An antibody Fv against archaemetzincin

The starting design is an antibody Fv that lays its long third heavy-chain loop, CDR-H3, along a strand of the target, archaemetzincin, while neighbouring loops rest on the surrounding surface. Nothing described here has been made or tested, and all structures and binding effects are computed.

Target sequence: MGNNLALIATFGVDDFTGTTLSEAVDVLKEKFHLKGEYFGNFSPPLLNARDGQFYADAMLFHLTKIKPPSAVAILGITPYDIYSDGLNFVFGVASPHYRAAVVSYARLLTPDRELFISRVRKEVTHEMGHVFGLEHCTTPGCVMNFSNSLYEVDLKSENFCDRCRKKLEETLRGLGVI

Starting design: VH: QVQLQESGPGLVKPSETLSLTCTVSGGSISSSSSSWGWIRQPPGKGLEWIGSILFGETPFYNPSLKSRVTISVDTSKNQFSLKMNSMTAADTAVYYCARLPSPLGWPSGGNRNNYKNYWGQGTLVTVSS VL: QSALTQPPSVSGAPGQRVAISCTGSSANSGDISTVHWYQQLPRTAPKLLIYGNVKRQSGVPDRFSGSQSGTSASLVITGLQPEDEADYFCQSSDYRLGSRVFGTGTKVTVL

Modelled complex:
Amino acid sequence: MGNNLALIATFGVDDFTGTTLSEAVDVLKEKFHLKGEYFGNFSPPLLNARDGQFYADAMLFHLTKIKPPSAVAILGITPYDIYSDGLNFVFGVASPHYRAAVVSYARLLTPDRELFISRVRKEVTHEMGHVFGLEHCTTPGCVMNFSNSLYEVDLKSENFCDRCRKKLEETLRGLGVI
Amino acid sequence: QVQLQESGPGLVKPSETLSLTCTVSGGSISSSSSSWGWIRQPPGKGLEWIGSILFGETPFYNPSLKSRVTISVDTSKNQFSLKMNSMTAADTAVYYCARLPSPLGWPSGGNRNNYKNYWGQGTLVTVSS
Amino acid sequence: QSALTQPPSVSGAPGQRVAISCTGSSANSGDISTVHWYQQLPRTAPKLLIYGNVKRQSGVPDRFSGSQSGTSASLVITGLQPEDEADYFCQSSDYRLGSRVFGTGTKVTVL
């Protein structure tokens, strides 16, 4: 049997960090058959930081440096707004090469707790899908659909379509997770 | 604004090593981008990515060229460089340096506004005895 | 194999619609999820037209558009103009290998 450990790191913390970590752990278990463990809190890298935003790719690169070989994947979570090259913001960024991802919940916040949790679960599922080699999907409602806005996040489901689920299971089996 | 300029010999003998340098001005190579790369275009042909260097330290190379290519950075001179060994006539091309989109990860979300895509003007390298 | 396949040429009369396909190889990481499009006028460096499948760069006319369906991306030019005659290249990233792949290139001819 292979390793099923997924580490979760934070880049900053706030009042919503606890809820976000709890939901990320649940998604990792439910959707990916991974044991999520908290790794620690890190200062967000300052490289290419701009007014009100951190550079997502620098956070991702930091994760690639700290992920131990014993972990199948590492997930970074941040309360800070983030961007990537050529984009005014991103919800996250993922690297299948390094099996690392970053998710920001800065733009997911809402007074409706259930809606916030739904958004967090969708974004964690989406980015971790990329970590395990899934691409964006056009099947209606698949969690791997493109989402350029909160409206689009809210429209899709938390679930993989059958094609994405089968591809994910093949990858996880190949890694010995399942 | 950021500008890139290739420099190096325009003529290389077969079996010798090509050495090209890209000088970045109007911005810092270490603070302004995560990926700097080299692309070539044989006369009348398409573009071929040679390699890139990520965050000034992690190189990625085209698998078909990997065995004879080295990309390096000199942050004190604000430059990055290409060395390509064992040149042949098939390597005759215009060589560009560029800032390319990072290959590190898939971004999700947001609108794409205006990617700052920087290319040098290109330098012709001819491999001839 | 890492090359993206484009038709070698397409042509159209002024005012017509042309489309340029960009398809990945059968390699396991060759699926196209994010594609950029470049225009190259003779003897010049490539110029970025479309970033991230659909986003036109500043100064690019709205007759240029990009899309993606399945493992294929497409650049469409509507209302074809004489100045659109150029070479067009798609480019994607192989995030599994950390590499970049350019398409084979398409010459657009305005009749």

Heavy-chain residues carry the prefix H:, light-chain residues L:, and target residues none. Numbering is sequential along each chain and follows no antibody scheme.

In the starting model, H:W106 and H:S108 pair their backbones with the target's F91, G92 and A94, and the H:S108 side chain reaches H126 and E127 on a helix. The loop then returns past D85 to N88. H:L54, H:F55 and H:L104 gather around F61, H:E57 forms a salt bridge with K65, and L:Y95 and L:R96 lie against P96.

The first trial makes two swaps, S to G at position H:34 and L to I at position H:104. The serine hydrogen-bonds to Y55, and the leucine sits among L60, F61 and Y98. Predicted binding is improved, and this design becomes the current lead. H:G34 bonds to Y55 through its backbone, H:I104 keeps the same hydrophobic partners, and H:S33 gains a hydrogen bond to D85. Glycine may let the first heavy loop settle closer, or isoleucine may fit better, but the two effects cannot be separated.

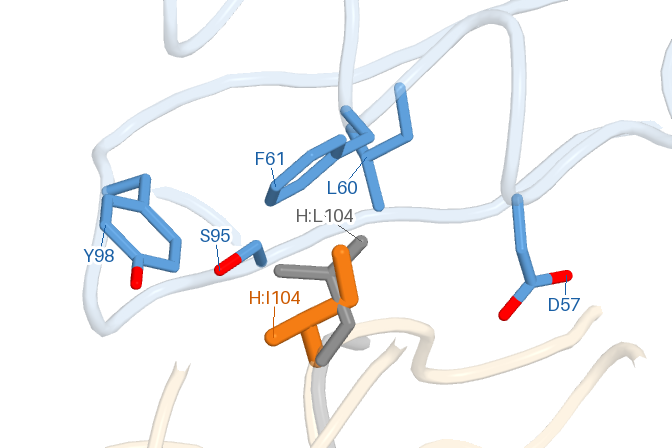
L to I at position H:104 beside L60, F61 and Y98, with the old side chain gray, the new one orange and target residues blue. Only one of the repeated predictions is pictured each time, with dashes for its possible hydrogen bonds; the text goes by what most predictions agree on, which may be fewer bonds.

Trial 2 swaps N to D at position H:111 and R to Y at position H:112. The asparagine bonds to N88 through its backbone, while the arginine only grazes G86, L87 and N88. The pair scores far above the current lead in predicted binding, and both swaps are kept. H:D111 adds a hydrogen bond to N148, and H:Y112 lies against G86 and L87. A flat ring plausibly covers this nonpolar stretch better than a flexible, charged side chain, though either swap could supply the gain.

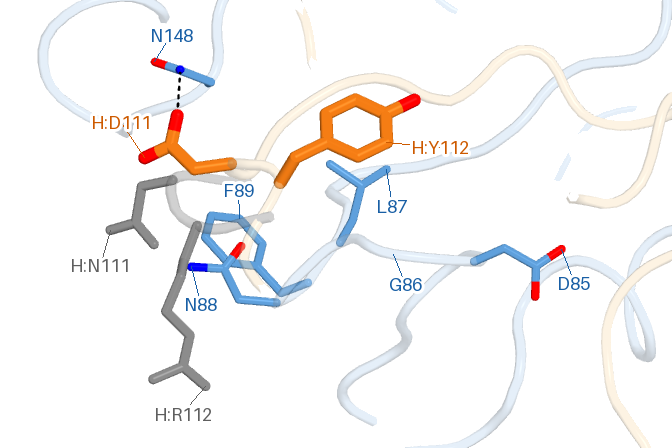
N to D at position H:111 and R to Y at position H:112, near G86, L87, N88 and N148.

In trial 3 the swap is P to F at position H:107, where the proline rests on L87. Predicted binding is much weaker, and the proline stays. The phenylalanine reaches S84, L87, V90 and V93, but the pose shifts, and H:S33 and H:G34 lose their hold on Y55. The large ring probably finds room only by displacing the binder, and the loop also gives up proline's rigidity.

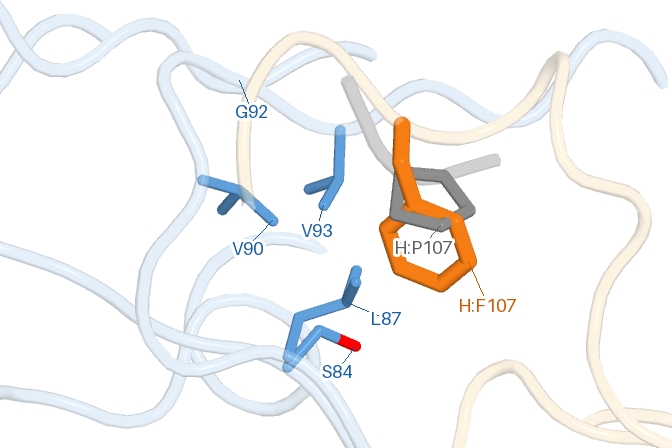
P to F at position H:107, with S84, L87, V90 and V93.

Trial 4 tries D to Q at position H:111, replacing an aspartate that bonds to N88 and N148. This is predicted to strengthen binding, and the variant takes over as the current lead. Glutamine gives up N148 but lies along N88 and F89, pairs its backbone with both and hydrogen-bonds to N88 through its side chain. Its longer, neutral side chain seems better able to combine packing with hydrogen bonding. Contacts also rearrange elsewhere, with H:G105 now bonding to D57 and H:P107 leaving L87.

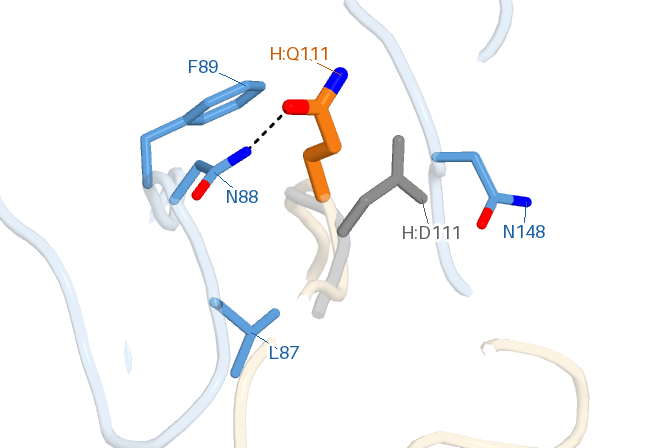
D to Q at position H:111, beside N88, F89 and N148.

Next comes S to G at position H:102. The serine nestles against D57 and hydrogen-bonds to it, while its backbone bonds to D85. The predicted effect is strongly negative, so the swap is dropped. Glycine keeps no lasting contact with the target, and the links from H:S33 to N48 and from H:G34 to Y55 also go. The small hydroxyl probably fastens the loop between the two aspartates, and glycine both removes it and loosens the backbone.

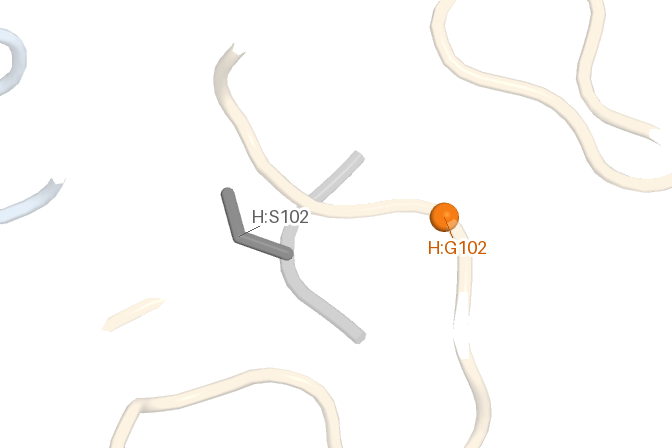
S to G at position H:102, with the old binder laid onto the new pose and no target residue close enough to draw.

Trial 6 combines F to R at position H:55 with I to Y at position H:104. The phenylalanine touches L47, Y55, D57, A58 and F61, and the isoleucine touches L60, F61 and Y98. Predicted binding is sharply reduced, and neither swap is kept. The arginine retains only F61 and the tyrosine only Y98. A charged chain and a bulky, polar-tipped ring both look poorly suited to this hydrophobic cluster, although their shares of the loss are unknown.

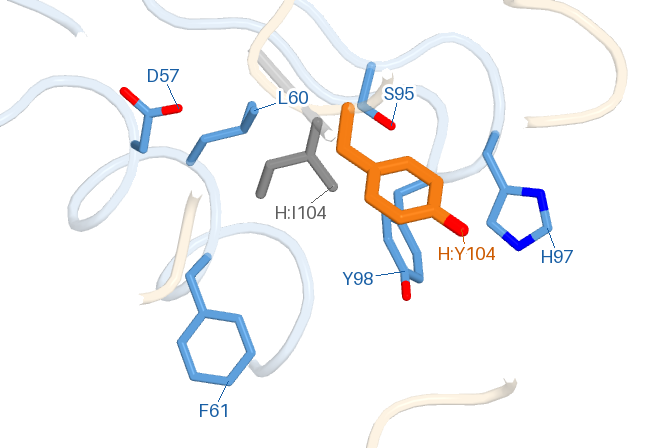
I to Y at position H:104, with L60, F61 and Y98.

Trial 7 makes a single swap, Y to A at position H:112. In the current lead this ring contacts L87 and F146. The variant scores far below it in predicted binding and is set aside. Alanine scarcely reaches G86 and L87 and loses F146 altogether. This isolates the tyrosine's value and suggests that its broad surface contributed to the gain in trial 2.

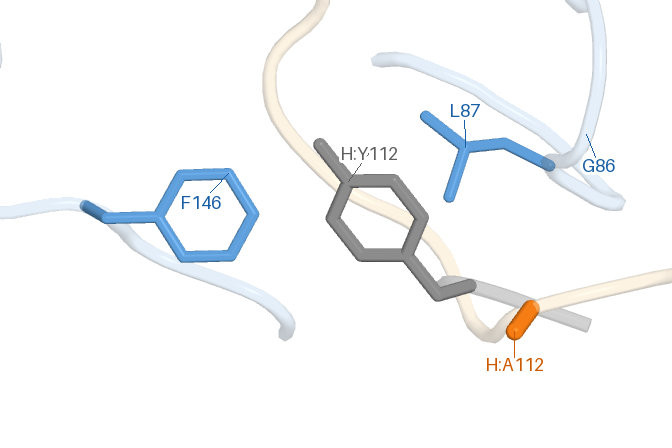
Y to A at position H:112, near G86, L87 and F146.

The swap in trial 8 is S to L at position H:108. The serine lies against H126 and hydrogen-bonds to E123 and E127. The change is predicted to weaken binding greatly, and serine is retained. Leucine still pairs its backbone with the target strand and touches H126, E127, F146 and S147, but the bonds to the glutamates are gone. Burying carboxylates against a hydrocarbon, with no hydrogen-bond donor for them, probably costs more than the added packing returns.

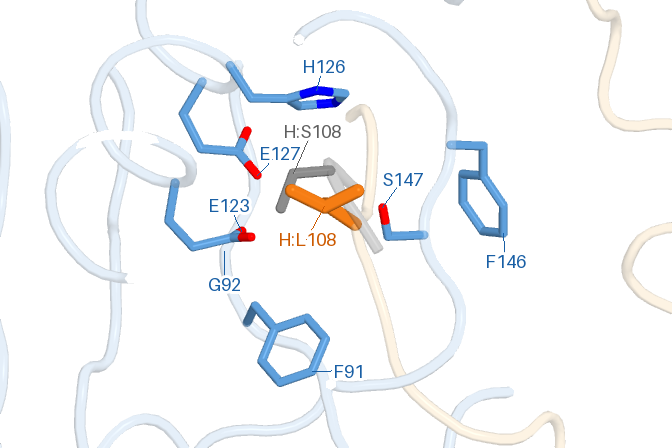
S to L at position H:108, among E123, H126, E127, F146 and S147.

Trial 9 pairs P to A at position H:107 with G to F at position H:109. The proline now touches F146 and bonds to H136 through its backbone, and the glycine pairs with the backbone of F91. Binding is predicted to be far weaker, leaving the current lead in place. Alanine makes almost no contact. Phenylalanine keeps the backbone bond and presses against F91, E123, H126, S147 and V153, while the first heavy loop loses bonds to N48 and Y55. Crowding, lost proline rigidity or both may be responsible.

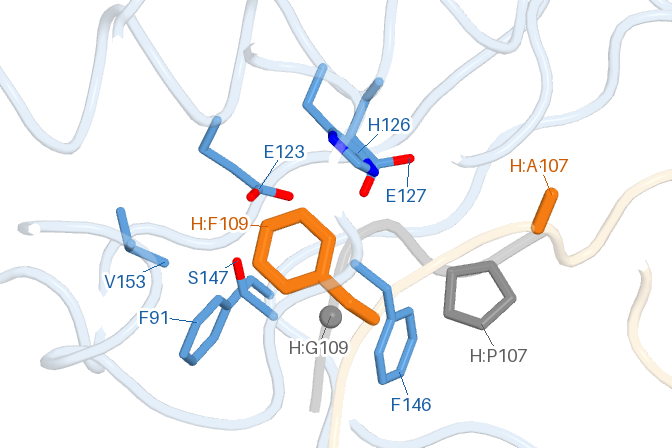
G to F at position H:109 and P to A at position H:107, with F91, E123, H126, F146 and V153.

Trial 10 swaps S to Q at position H:31, a residue whose backbone bonds to N48. Predicted binding is essentially unchanged, and the current lead keeps its serine. Glutamine makes the same bond, so the side chain appears to matter little here.

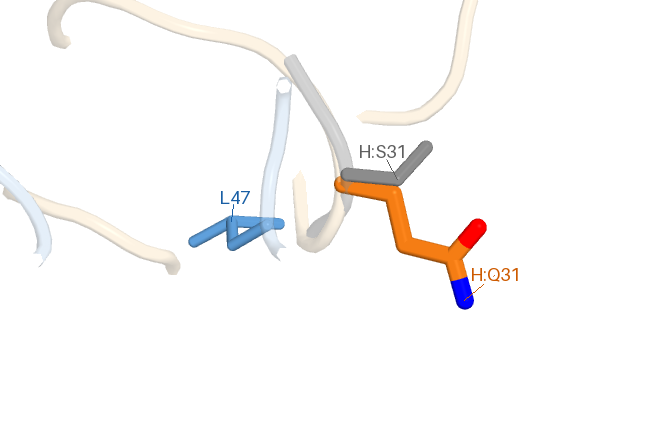
S to Q at position H:31, near L47.

Trial 11 introduces S to D at position H:33 and S to L at position L:29. H:S33 fits against N48 and Y55 and hydrogen-bonds to D85, whereas L:S29 only brushes E135, R163, C164 and K167. The predicted effect is large and negative, and both swaps are discarded. The model finds no reliable placement for this binder, so new contacts cannot be described. Repulsion between the new aspartate and D85 is a plausible cause, but the leucine may also contribute.

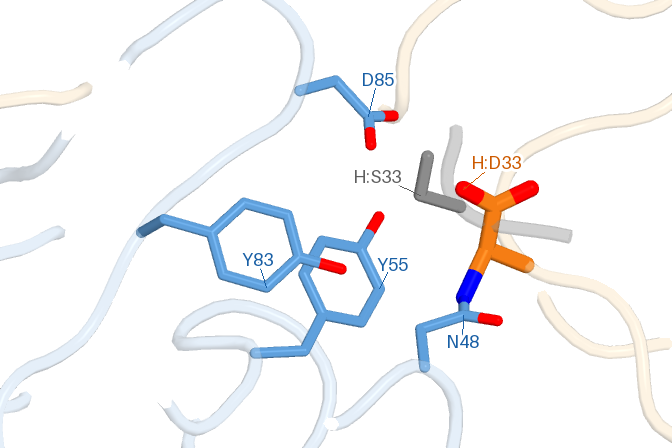
S to D at position H:33, with N48, Y55 and D85.

In trial 12 the swaps are S to T at position H:102 and G to L at position L:30. The serine bonds to D57 and D85, and the glycine lies at the fringe of H136 and R163. Predicted binding is greatly reduced, and the current lead stands. Threonine hardly touches either aspartate, and leucine finds no stable partner. With trial 5, this suggests that H:102 needs a hydroxyl and has little room for an extra methyl group, though the light-chain swap clouds that reading.

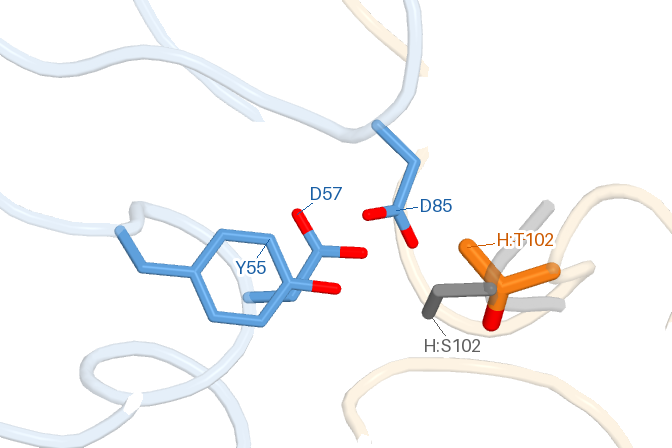
S to T at position H:102, near Y55, D57 and D85.

Trial 13 tests T to L at position H:58 and L to T at position L:97. The old threonine touches F61, and the old leucine just skims H97. The variant scores about level with the current lead in predicted binding and is not adopted. H:L58 adds contact with Y98, while L:T97 remains peripheral. The gain may be offset elsewhere, since H:L54 and H:I104 leave F61 and H:E57 loses its salt bridge to K65.

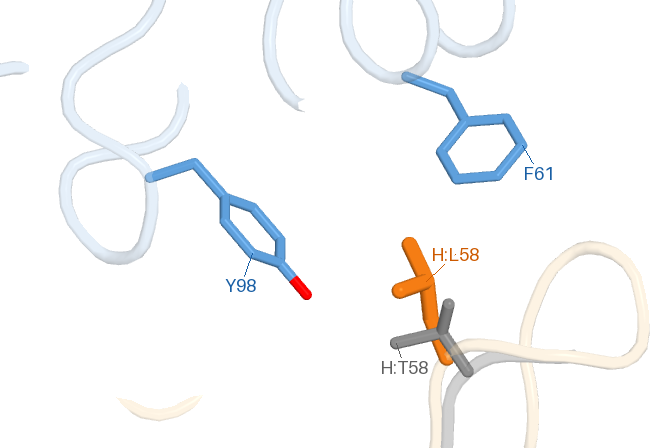
T to L at position H:58, beside F61 and Y98.

Trial 14 combines S to L at position H:108 with Y to R at position L:51. The serine bonds to E123 and E127, and the framework tyrosine covers D85 and G86 while bonding to the D85 backbone. Predicted binding is weaker, so neither swap goes forward. Leucine again meets the glutamates without hydrogen-bonding to them, the likely cost. Arginine keeps the bond to D85 but loses the packing. The contacts do not explain why the drop is smaller than with leucine alone.

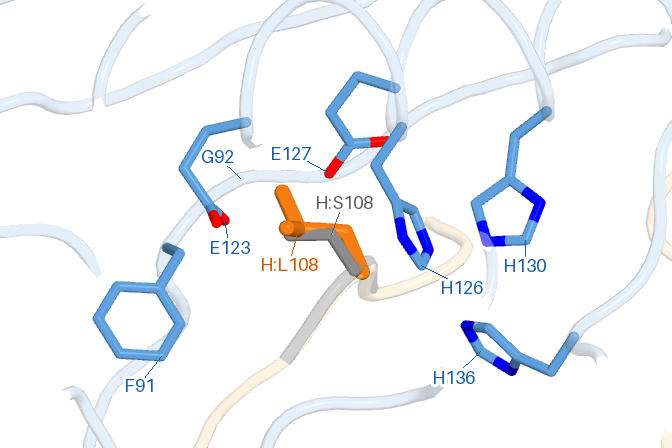
S to L at position H:108, with F91, G92, E123, H126 and E127.

Trial 15 makes the swaps S to N at position H:32 and F to G at position H:60. The serine's backbone bonds to N48, and the phenylalanine rests on H97 and Y98. Together they are predicted to weaken binding severely, and both are dropped. Asparagine is left at the edge of N48, and glycine makes no consistent contact. Removing a ring from two aromatic partners seems the likelier cause, but neither swap is tried alone.

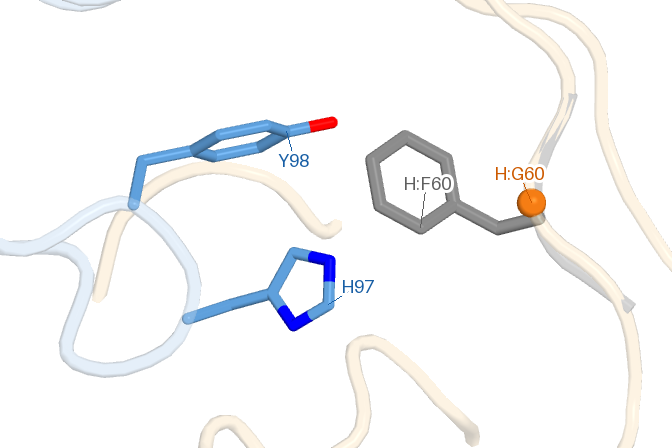
F to G at position H:60, near H97 and Y98.

Trial 16 swaps Q to D at position H:111 and R to S at position L:96. The glutamine lies along N88 and F89. The arginine touches P96 and G133 and bonds to the G133 backbone, though it sits near the like charge of K167. The predicted effect is negative, and the current lead is unchanged. Aspartate regains N148 and loses F89, reversing trial 4, which probably accounts for some of the decline. Serine keeps only a backbone bond to H97, so any relief from charge repulsion comes at the price of lost contacts.

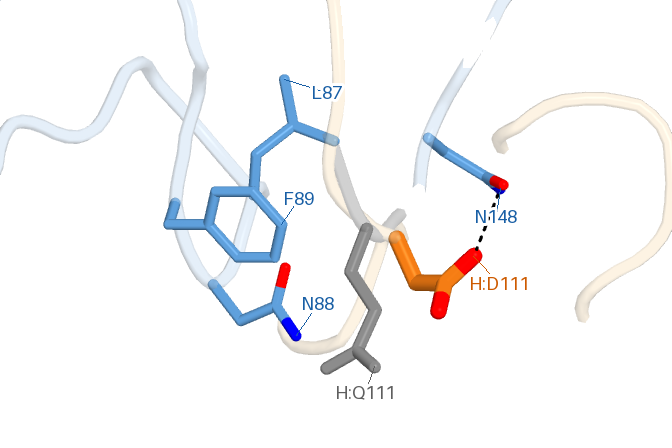
Q to D at position H:111, with N88, F89 and N148.

The best design overall is the one from trial 4, carrying H:G34, H:I104, H:Q111 and H:Y112. Its predicted binding is far stronger than that of the starting design, and its interface is modelled with confidence.

Final design: VH: QVQLQESGPGLVKPSETLSLTCTVSGGSISSSSGSWGWIRQPPGKGLEWIGSILFGETPFYNPSLKSRVTISVDTSKNQFSLKMNSMTAADTAVYYCARLPSPIGWPSGGQYNNYKNYWGQGTLVTVSS VL: QSALTQPPSVSGAPGQRVAISCTGSSANSGDISTVHWYQQLPRTAPKLLIYGNVKRQSGVPDRFSGSQSGTSASLVITGLQPEDEADYFCQSSDYRLGSRVFGTGTKVTVL

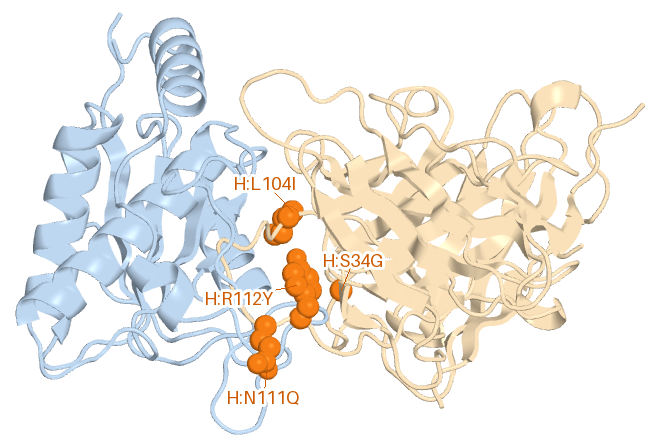
The final complex, with the target pale blue, the binder pale orange and side chains that differ from the start as orange spheres.

Against this target, the predictions favor a CDR-H3 that pairs its backbone with F91, G92 and A94 and stays compact beyond H:W106, with proline at H:107 and glycine at H:109. They favor small hydroxyl side chains facing the acidic residues: serine at H:108 for E123 and E127, at H:102 for D57 and, less certainly, at H:33 for D85. Where the loop returns, they prefer neutral glutamine at H:111 along N88 and F89, and an aromatic ring at H:112 against L87 and F146. The patch around F61 and Y98 appears to want hydrophobic partners such as H:F55, H:F60 and H:I104, although that evidence comes from paired swaps.

The predictions argue against large rings at the loop tip, a hydrocarbon facing the glutamates and removal of the H:102 hydroxyl or the H:112 ring. More tentatively, they disfavor a negative charge beside D85 and a charged side chain in the F61 patch. H:31, H:58 and L:97 accept the swaps tried with no predicted benefit.